The binder, an antibody Fv, covers a helix and the neighbouring loops and strand of a bacterial protein containing a transcription elongation factor GreA/GreB C-terminal domain. All structures and binding effects described here come from computation rather than experiment.

Target: MDFNKLLKQKLIEKREKLIKGLTAAKEARDKAPTAMESHSDTTRSQNERLAVALESELIKLDIIISDFSSSEWKCVELSIGDKALKVCLVPEGFGGEDIGDVKLISSNSPLGSVISGKKKGEEFTFNGQKGKII

Starting design: VH: QVQLVESGGGLVKPGGSLRLSCAASGFTFRLSHMTWIRQAPGQGLEWVSYIRSNNGKTYYADSVKGRFTISRDNAKNSLFLQMNSLRVEDTAVYYCARVRGPLIMDVWGQGTTVTVSS VL: DIQMTQSPSSLSASVGDRVTITCRASQSISRWLNWYQQKPGKAPKLLIYATLLLQSGVPSRFSGSGSGTDFTLTISSLQPEDFATYYCQQGYNRHVATFGQGTRLEIK

A model of the two together, with the target as the first chain:
Amino acid sequence: MDFNKLLKQKLIEKREKLIKGLTAAKEARDKAPTAMESHSDTTRSQNERLAVALESELIKLDIIISDFSSSEWKCVELSIGDKALKVCLVPEGFGGEDIGDVKLISSNSPLGSVISGKKKGEEFTFNGQKGKII
Amino acid sequence: QVQLVESGGGLVKPGGSLRLSCAASGFTFRLSHMTWIRQAPGQGLEWVSYIRSNNGKTYYADSVKGRFTISRDNAKNSLFLQMNSLRVEDTAVYYCARVRGPLIMDVWGQGTTVTVSS
Amino acid sequence: DIQMTQSPSSLSASVGDRVTITCRASQSISRWLNWYQQKPGKAPKLLIYATLLLQSGVPSRFSGSGSGTDFTLTISSLQPEDFATYYCQQGYNRHVATFGQGTRLEIK
Repeated sequence: MDFNKLLKQKLIEKREKLIKGLTAAKEARDKAPTAMESHSDTTRSQNERLAVALESELIKLDIIISDFSSSEWKCVELSIGDKALKVCLVPEGFGGEDIGDVKLISSNSPLGSVISGKKKGEEFTFNGQKGKII
Repeated sequence: QVQLVESGGGLVKPGGSLRLSCAASGFTFRLSHMTWIRQAPGQGLEWVSYIRSNNGKTYYADSVKGRFTISRDNAKNSLFLQMNSLRVEDTAVYYCARVRGPLIMDVWGQGTTVTVSS
Repeated sequence: DIQMTQSPSSLSASVGDRVTITCRASQSISRWLNWYQQKPGKAPKLLIYATLLLQSGVPSRFSGSGSGTDFTLTISSLQPEDFATYYCQQGYNRHVATFGQGTRLEIK
């Protein structure tokens, strides 16, 4: 299976979940009592804050998806010792998330710098352990 | 830490040519889209040109199309703007910028000044 | 082409004031509106992207709102360092950027 196709599918699935959550938060906010109907207005405020947070996350995800087809993200499967990893090399500022079982790592990270530019079958050493691009 | 530095500006006569450079550091240049923006003296910002990271496709403002060429050298972390057939109205400070997502210009250089005068 | 019109062209305000600057697009640009700050003699700096998200390092007194064609930048309590020119810019047409003409903010 093409890693880029799988990764894009996972991003779209995450987007759908965010849209459902945002819709639910907005409905719960809109059904909550107003300040004139509720002494604390706590339920309305909580759902409004949740909706804002989910909208922010959705926008950030849409930026990532917009760059996905434009970026030649290098995705590889590798082994380190007896463990297998799926990683995608991304620019700094876009890493730090896992998408399913795929880790997004910066090419400037310790692992990213070691494997950057290596081809299938090439070996490397990371933290004293032997690794290989599968 | 992320830094863009323009160079190559100067004084040139109408019809002349000039090549601007933008040196990038602190980020993975080959994965970033890049753009040029200019600002004439006392005026607002005007977008000039844009180059994508993945396919190298280029786009130009109508005012510079056919005269300016944007290019990049990913091995040297460098962006370029070749400016030919310069006109007085091309006089401006030229900025390079990193682009994220839908034309979000999140890092800018300090600018280099181009003066086109007889 | 998508035209971006800012209002006002300039304004004066006092430290502590709430300041609002508007930007109108000639057609819908969804949420793809960015705001930049430029101080005299300096390069522009991204403040807000995608209408409402603060760029890292931008003070929380800055906020953005709007959608479609009408967008607003708000400074909740003006500080002396906020004296600058502000530009909106559309990113909806993924290949062509358009800036507003700018709003010059002067401190009384």

Binder residues carry H: for the heavy chain or L: for the light chain, numbered sequentially along each. Unprefixed residues belong to the target. The starting design is the first baseline.

## Step 1: H:N54M

H:Asn54, in CDR-H2, only grazes Ser69, Ser70 and Ser71. With methionine there, the modelled interaction is about the same, and the baseline stays. H:Met54 packs against Glu72, and a salt bridge from H:Arg52 to Glu72 appears, but the added contacts bring no clear benefit.

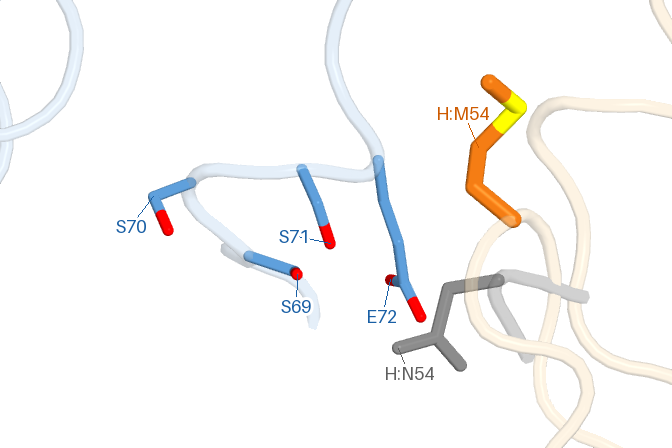
H:N54M beside Ser69, Ser70, Ser71 and Glu72, with the old side chain gray, the new one orange and target residues blue. In every panel, a dashed line is a polar contact in that particular model; some don't hold up in repeat predictions, and the text doesn't count them.

## Step 2: H:S53G+H:R100Q+H:G101E

H:Ser53 in CDR-H2 brushes Ser70. In CDR-H3, H:Arg100 packs against Phe94 and the backbone of H:Gly101 hydrogen-bonds to Asp67. The modelled interaction gets weaker, and the edits are dropped. No reliable pose emerges. Glutamate near Asp67 could be repelled, though the edits cannot be judged separately.

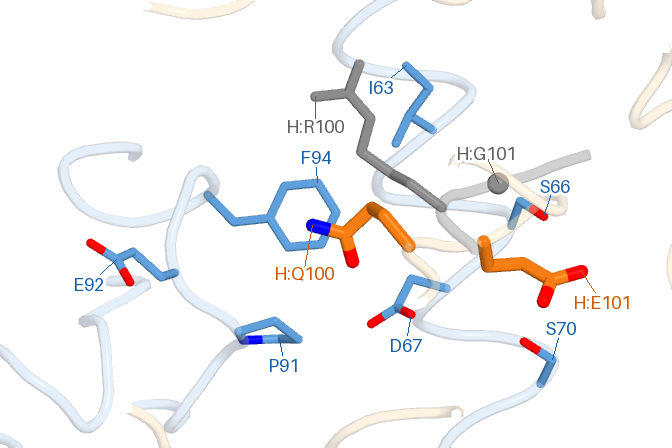
H:R100Q+H:G101E near Ser66, Asp67 and Phe94.

## Step 3: H:R100K+H:G101I

The same CDR-H3 residues, facing Phe94 and Asp67, become lysine and isoleucine. This pair weakens the modelled interaction and is discarded. The pose is again uncertain. Lysine preserves the charge, so the lost glycine is a plausible, unproven cause.

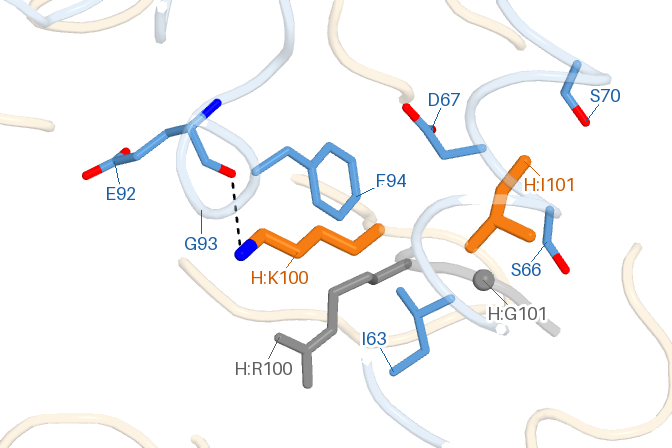
H:R100K+H:G101I near Ser66, Asp67 and Phe94.

## Step 4: H:G26D+L:L53Y

H:Gly26 in CDR-H1 lightly touches Glu92, while L:Leu53 in CDR-L2 rests on Ser56, Ile59 and Lys60 of the helix. The modelled interaction gets weaker, so the baseline stands. With no dependable pose, either charge repulsion at Glu92 or crowding of the helix by tyrosine remains possible.

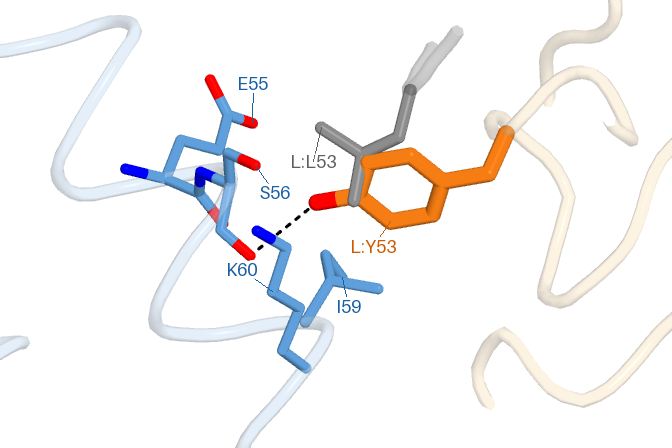
L:L53Y beside Ser56, Ile59 and Lys60.

## Step 5: H:T28V

H:Thr28 in CDR-H1 hydrogen-bonds to Ser107. Valine, similar in shape but lacking the hydroxyl, leaves the modelled interaction essentially unchanged and is not kept. It packs against Ser107, and H:Arg98 gains a salt bridge to Glu92. The hydrogen bond appears replaceable.

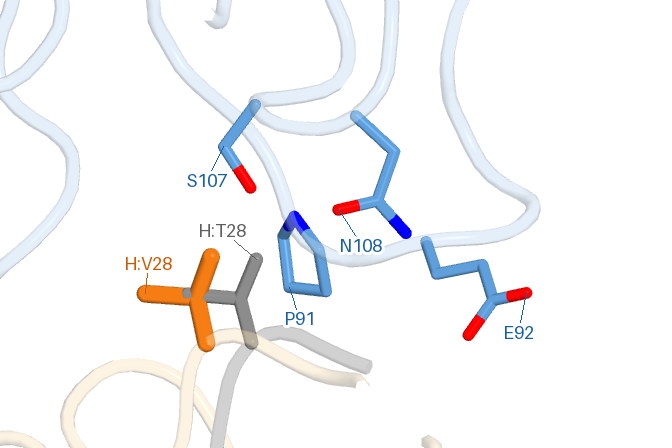
H:T28V near Glu92 and Ser107.

## Step 6: H:T28S+H:R30K+H:L31Y

In CDR-H1, H:Thr28 bonds to Ser107, H:Arg30 skims Lys74, and H:Leu31 packs against Glu72 and Pro91. A weaker modelled interaction follows, and none of the edits is retained. H:Ser28 only grazes Ser116, H:Lys30 finds no lasting partner, and H:Tyr31 brushes Ser71 and Glu72. The loop seems to have lost its seat on Pro91.

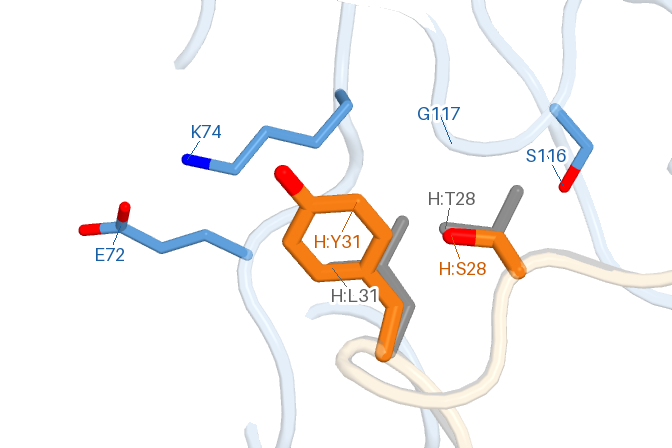
H:T28S+H:L31Y near Glu72, Lys74 and Ser116, with the old binder overlaid on the new pose.

## Step 7: H:I104V

H:Ile104 in CDR-H3 packs against Ile63 on the helix. Removing one carbon makes the modelled interaction weaker, so isoleucine stays. Valine has no steady contact with the target and is probably too short to maintain this hydrophobic packing.

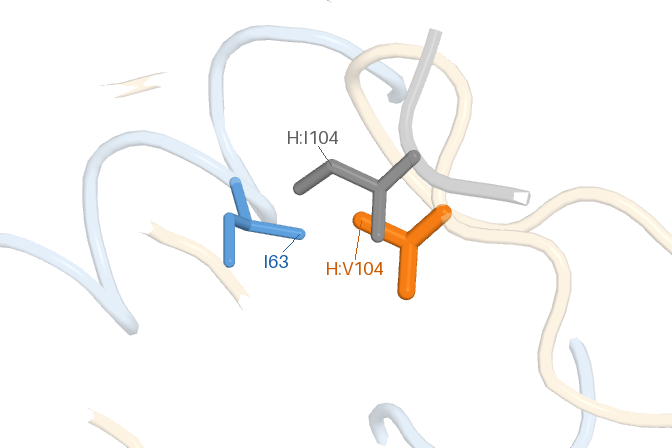
H:I104V opposite Ile63.

## Step 8: H:L31R+H:R100Y+H:G101S

H:Leu31 lies on Glu72 and Pro91, H:Arg100 on Phe94, and H:Gly101 bonds to Asp67. The modelled interaction gets weaker, and the set is dropped. H:Arg31 makes only glancing contacts, including Lys74 and Leu89, and H:Tyr100 just reaches Glu92. H:Ser101 packs against Asp67 and hydrogen-bonds to Ser66, as does L:Arg94. These polar gains apparently fail to repay the lost packing.

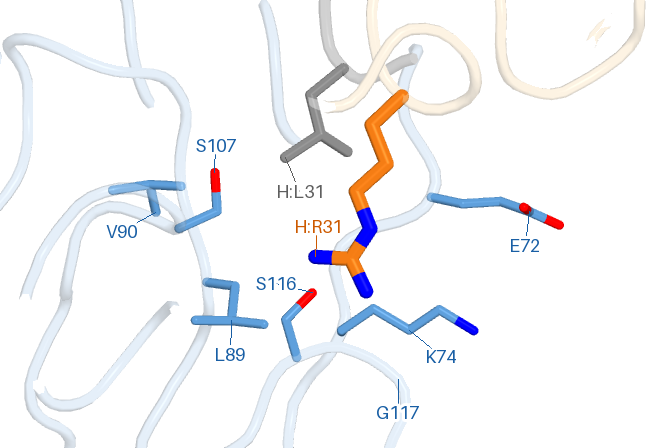
H:L31R near Glu72, Lys74, Leu89 and Ser116.

## Step 9: H:G101K+L:L52A

H:Gly101 bonds through its backbone to Asp67, and L:Leu52 in CDR-L2 packs against Ile59. Here the modelled interaction gets much weaker, and the baseline holds. No trustworthy pose remains. Lysine could complement Asp67 but may not fit, while alanine removes most of the side chain that covered Ile59. Either or both could be responsible.

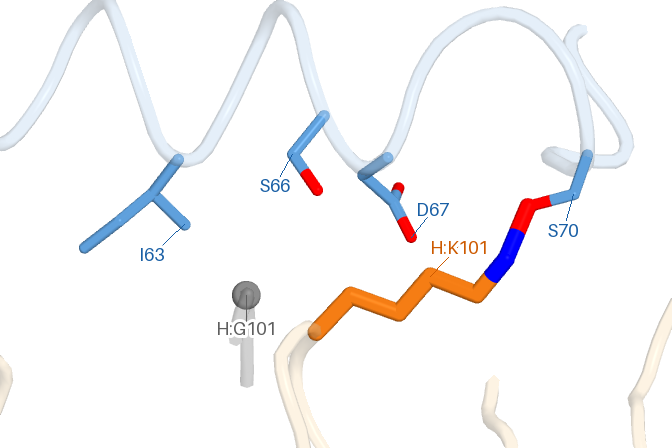
H:G101K near Ile63, Ser66 and Asp67.

## Step 10: H:T28H

Histidine replaces the threonine that bonds to Ser107. The modelled interaction holds about level, and the edit is set aside. H:His28 packs against Ser107 and Ser116 and hydrogen-bonds to the latter, while H:Arg98 again pairs with Glu92. This position seems to tolerate quite different side chains.

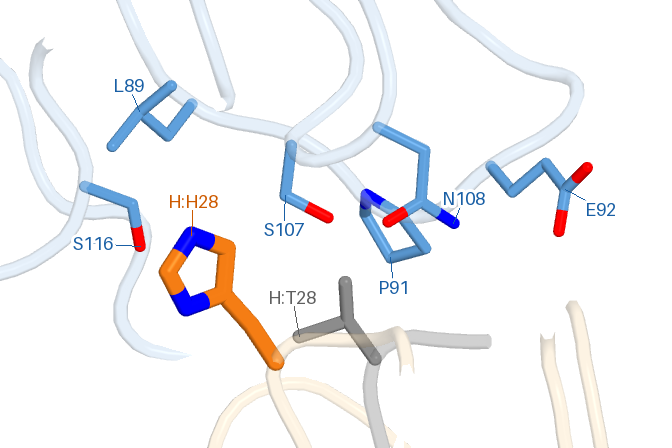
H:T28H near Glu92, Ser107 and Ser116.

## Step 11: H:T28S+H:N54V+L:Y49F

H:Thr28 bonds to Ser107, H:Asn54 grazes Ser69 to Ser71, and the framework residue L:Tyr49 packs against Ile63. There is little change in the modelled interaction, and the baseline remains. H:Ser28 brushes Ser107, H:Val54 packs against Ser71 and Glu72, and L:Arg94 bonds to Ser66. L:Phe49 still covers Ile63, suggesting that the ring matters more than its hydroxyl.

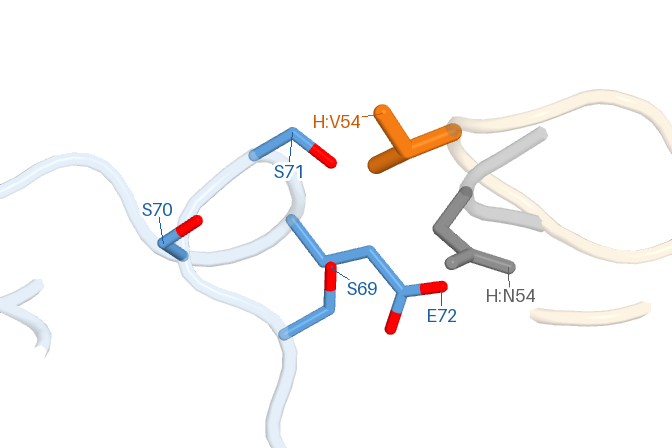
H:N54V beside Ser69, Ser70, Ser71 and Glu72.

## Step 12: H:S53M+H:R100M

H:Ser53 has only faint contact with Ser70, and H:Arg100 lies against Phe94. The modelled interaction gets stronger, and this design becomes the baseline. The pose shifts: H:Met53 packs against Glu72 and Trp73, while H:Met100 only skims Phe94. H:Arg52 gains a salt bridge to Asp67 as H:Gly101 loses its bond there, and H:Arg30 bonds to Ser116. The gain may come from this reseating as much as from either methionine.

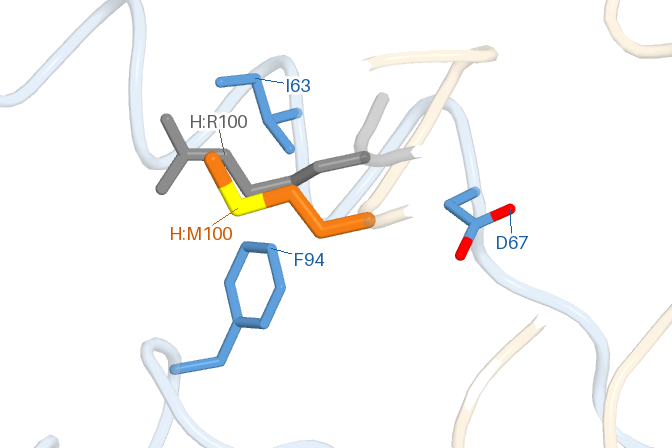
H:R100M near Ile63, Asp67 and Phe94.

## Step 13: H:L31M

In the shifted pose, H:Leu31 merely grazes Ser107. Methionine makes the modelled interaction stronger and is carried forward. It packs against Leu89 and Val90 on the strand, although the H:Thr28 bond to Ser107 and the L:Leu53 contact with Lys60 are lost. A flexible, unbranched, nonpolar side chain probably settles onto this hydrophobic patch more easily than leucine does.

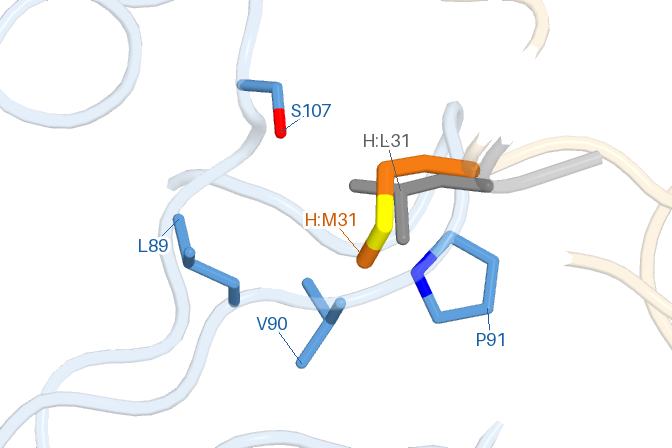
H:L31M beside Leu89, Val90, Pro91 and Ser107.

## Step 14: H:S32H+H:M53S+L:V96I

H:Ser32 in CDR-H1 brushes Glu92, H:Met53 now packs against Glu72, Trp73 and Pro91, and L:Val96 in CDR-L3 has no steady target contact. The modelled interaction gets stronger, and all the edits enter the baseline.

H:His32 packs against Pro91 and hydrogen-bonds to Glu92, while neither H:Ser53 nor L:Ile96 holds a contact. H:Met31 gains Pro91, H:Gly101 recovers its bond to Asp67, and H:Arg30 pairs with Glu72 as H:Arg52 loses its salt bridges. A polar ring suits a proline beside a glutamate, making histidine a likely contributor, though it is not tested alone.

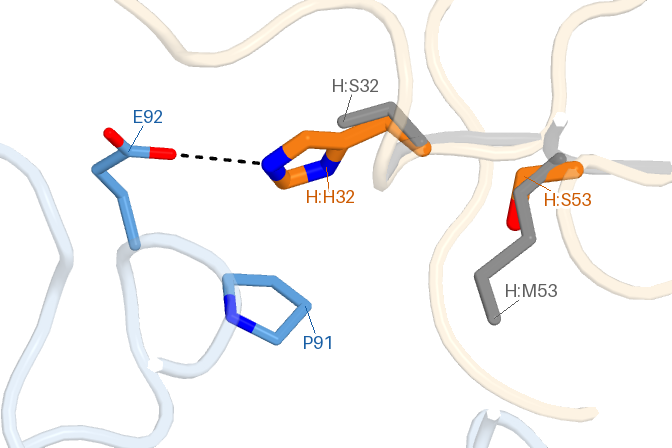
H:S32H+H:M53S near Pro91 and Glu92, with the old binder overlaid on the new pose.

## Step 15: H:N54R

H:Asn54 now hydrogen-bonds to the backbone of Phe68 and packs against Ser69. With arginine, the modelled interaction gets weaker, so asparagine stays. H:Arg54 packs against Ser71 instead. H:Pro102 gains contact with Ile63, but H:Arg30 loses Glu72 and L:Trp32 loses Ile59. A position that was tolerant while loosely engaged now seems to need the short amide's fit.

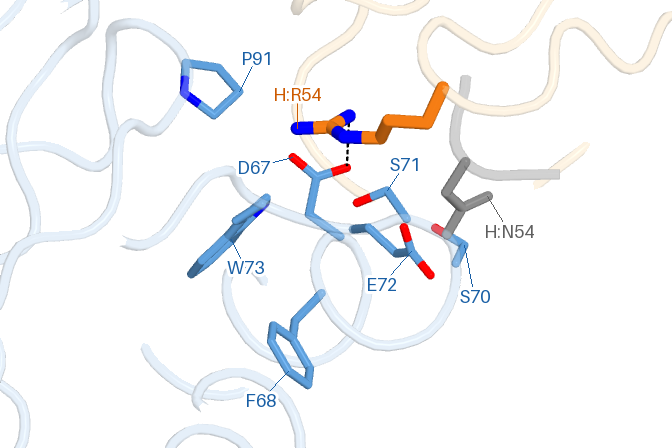
H:N54R near Phe68, Ser71 and Glu72.

## What the target wants

The best design is that of step 14, which differs from the start by H:L31M+H:S32H+H:R100M+L:V96I. Its modelled interaction is much stronger than the starting one, and its predicted interface is moderately confident.

Final design: VH: QVQLVESGGGLVKPGGSLRLSCAASGFTFRMHHMTWIRQAPGQGLEWVSYIRSNNGKTYYADSVKGRFTISRDNAKNSLFLQMNSLRVEDTAVYYCARVMGPLIMDVWGQGTTVTVSS VL: DIQMTQSPSSLSASVGDRVTITCRASQSISRWLNWYQQKPGKAPKLLIYATLLLQSGVPSRFSGSGSGTDFTLTISSLQPEDFATYYCQQGYNRHIATFGQGTRLEIK

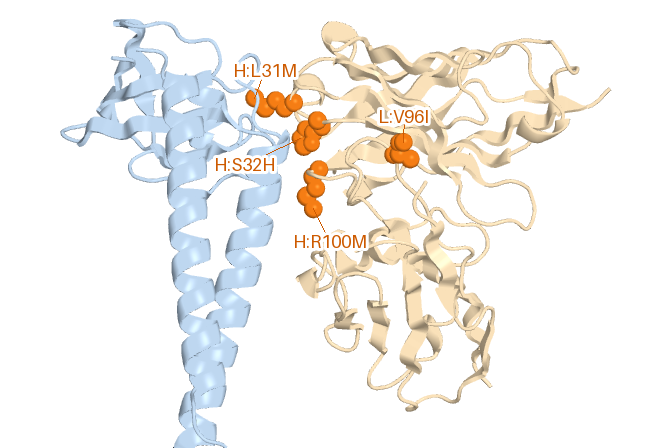
The whole final complex, with the target pale blue, the binder pale orange and side chains that differ from the start as orange spheres.

The predictions favor hydrophobic cover for the helix. H:Met100, H:Ile104, L:Trp32 and L:Tyr49 gather on Ile63, while L:Trp32, L:Leu52 and L:Leu53 cover Ile59. They also favor a flexible nonpolar side chain at H:31, reaching Trp73, Leu89, Val90 and Pro91, with histidine beside it at H:32.

Polar partners complete the modelled interface. L:Arg31 pairs with Glu55 and Asp62, H:Arg30 with Glu72, H:His33 and the H:Gly101 backbone with Asp67, and H:Asn54 with the Phe68 backbone. H:28 appears permissive.

The predictions argue against shortening H:Ile104 or placing arginine at H:54 in the final pose. Less certainly, because these edits come only in combinations, they discourage replacing H:Gly101, putting tyrosine or arginine at H:31, shrinking L:Leu52 and enlarging L:Leu53.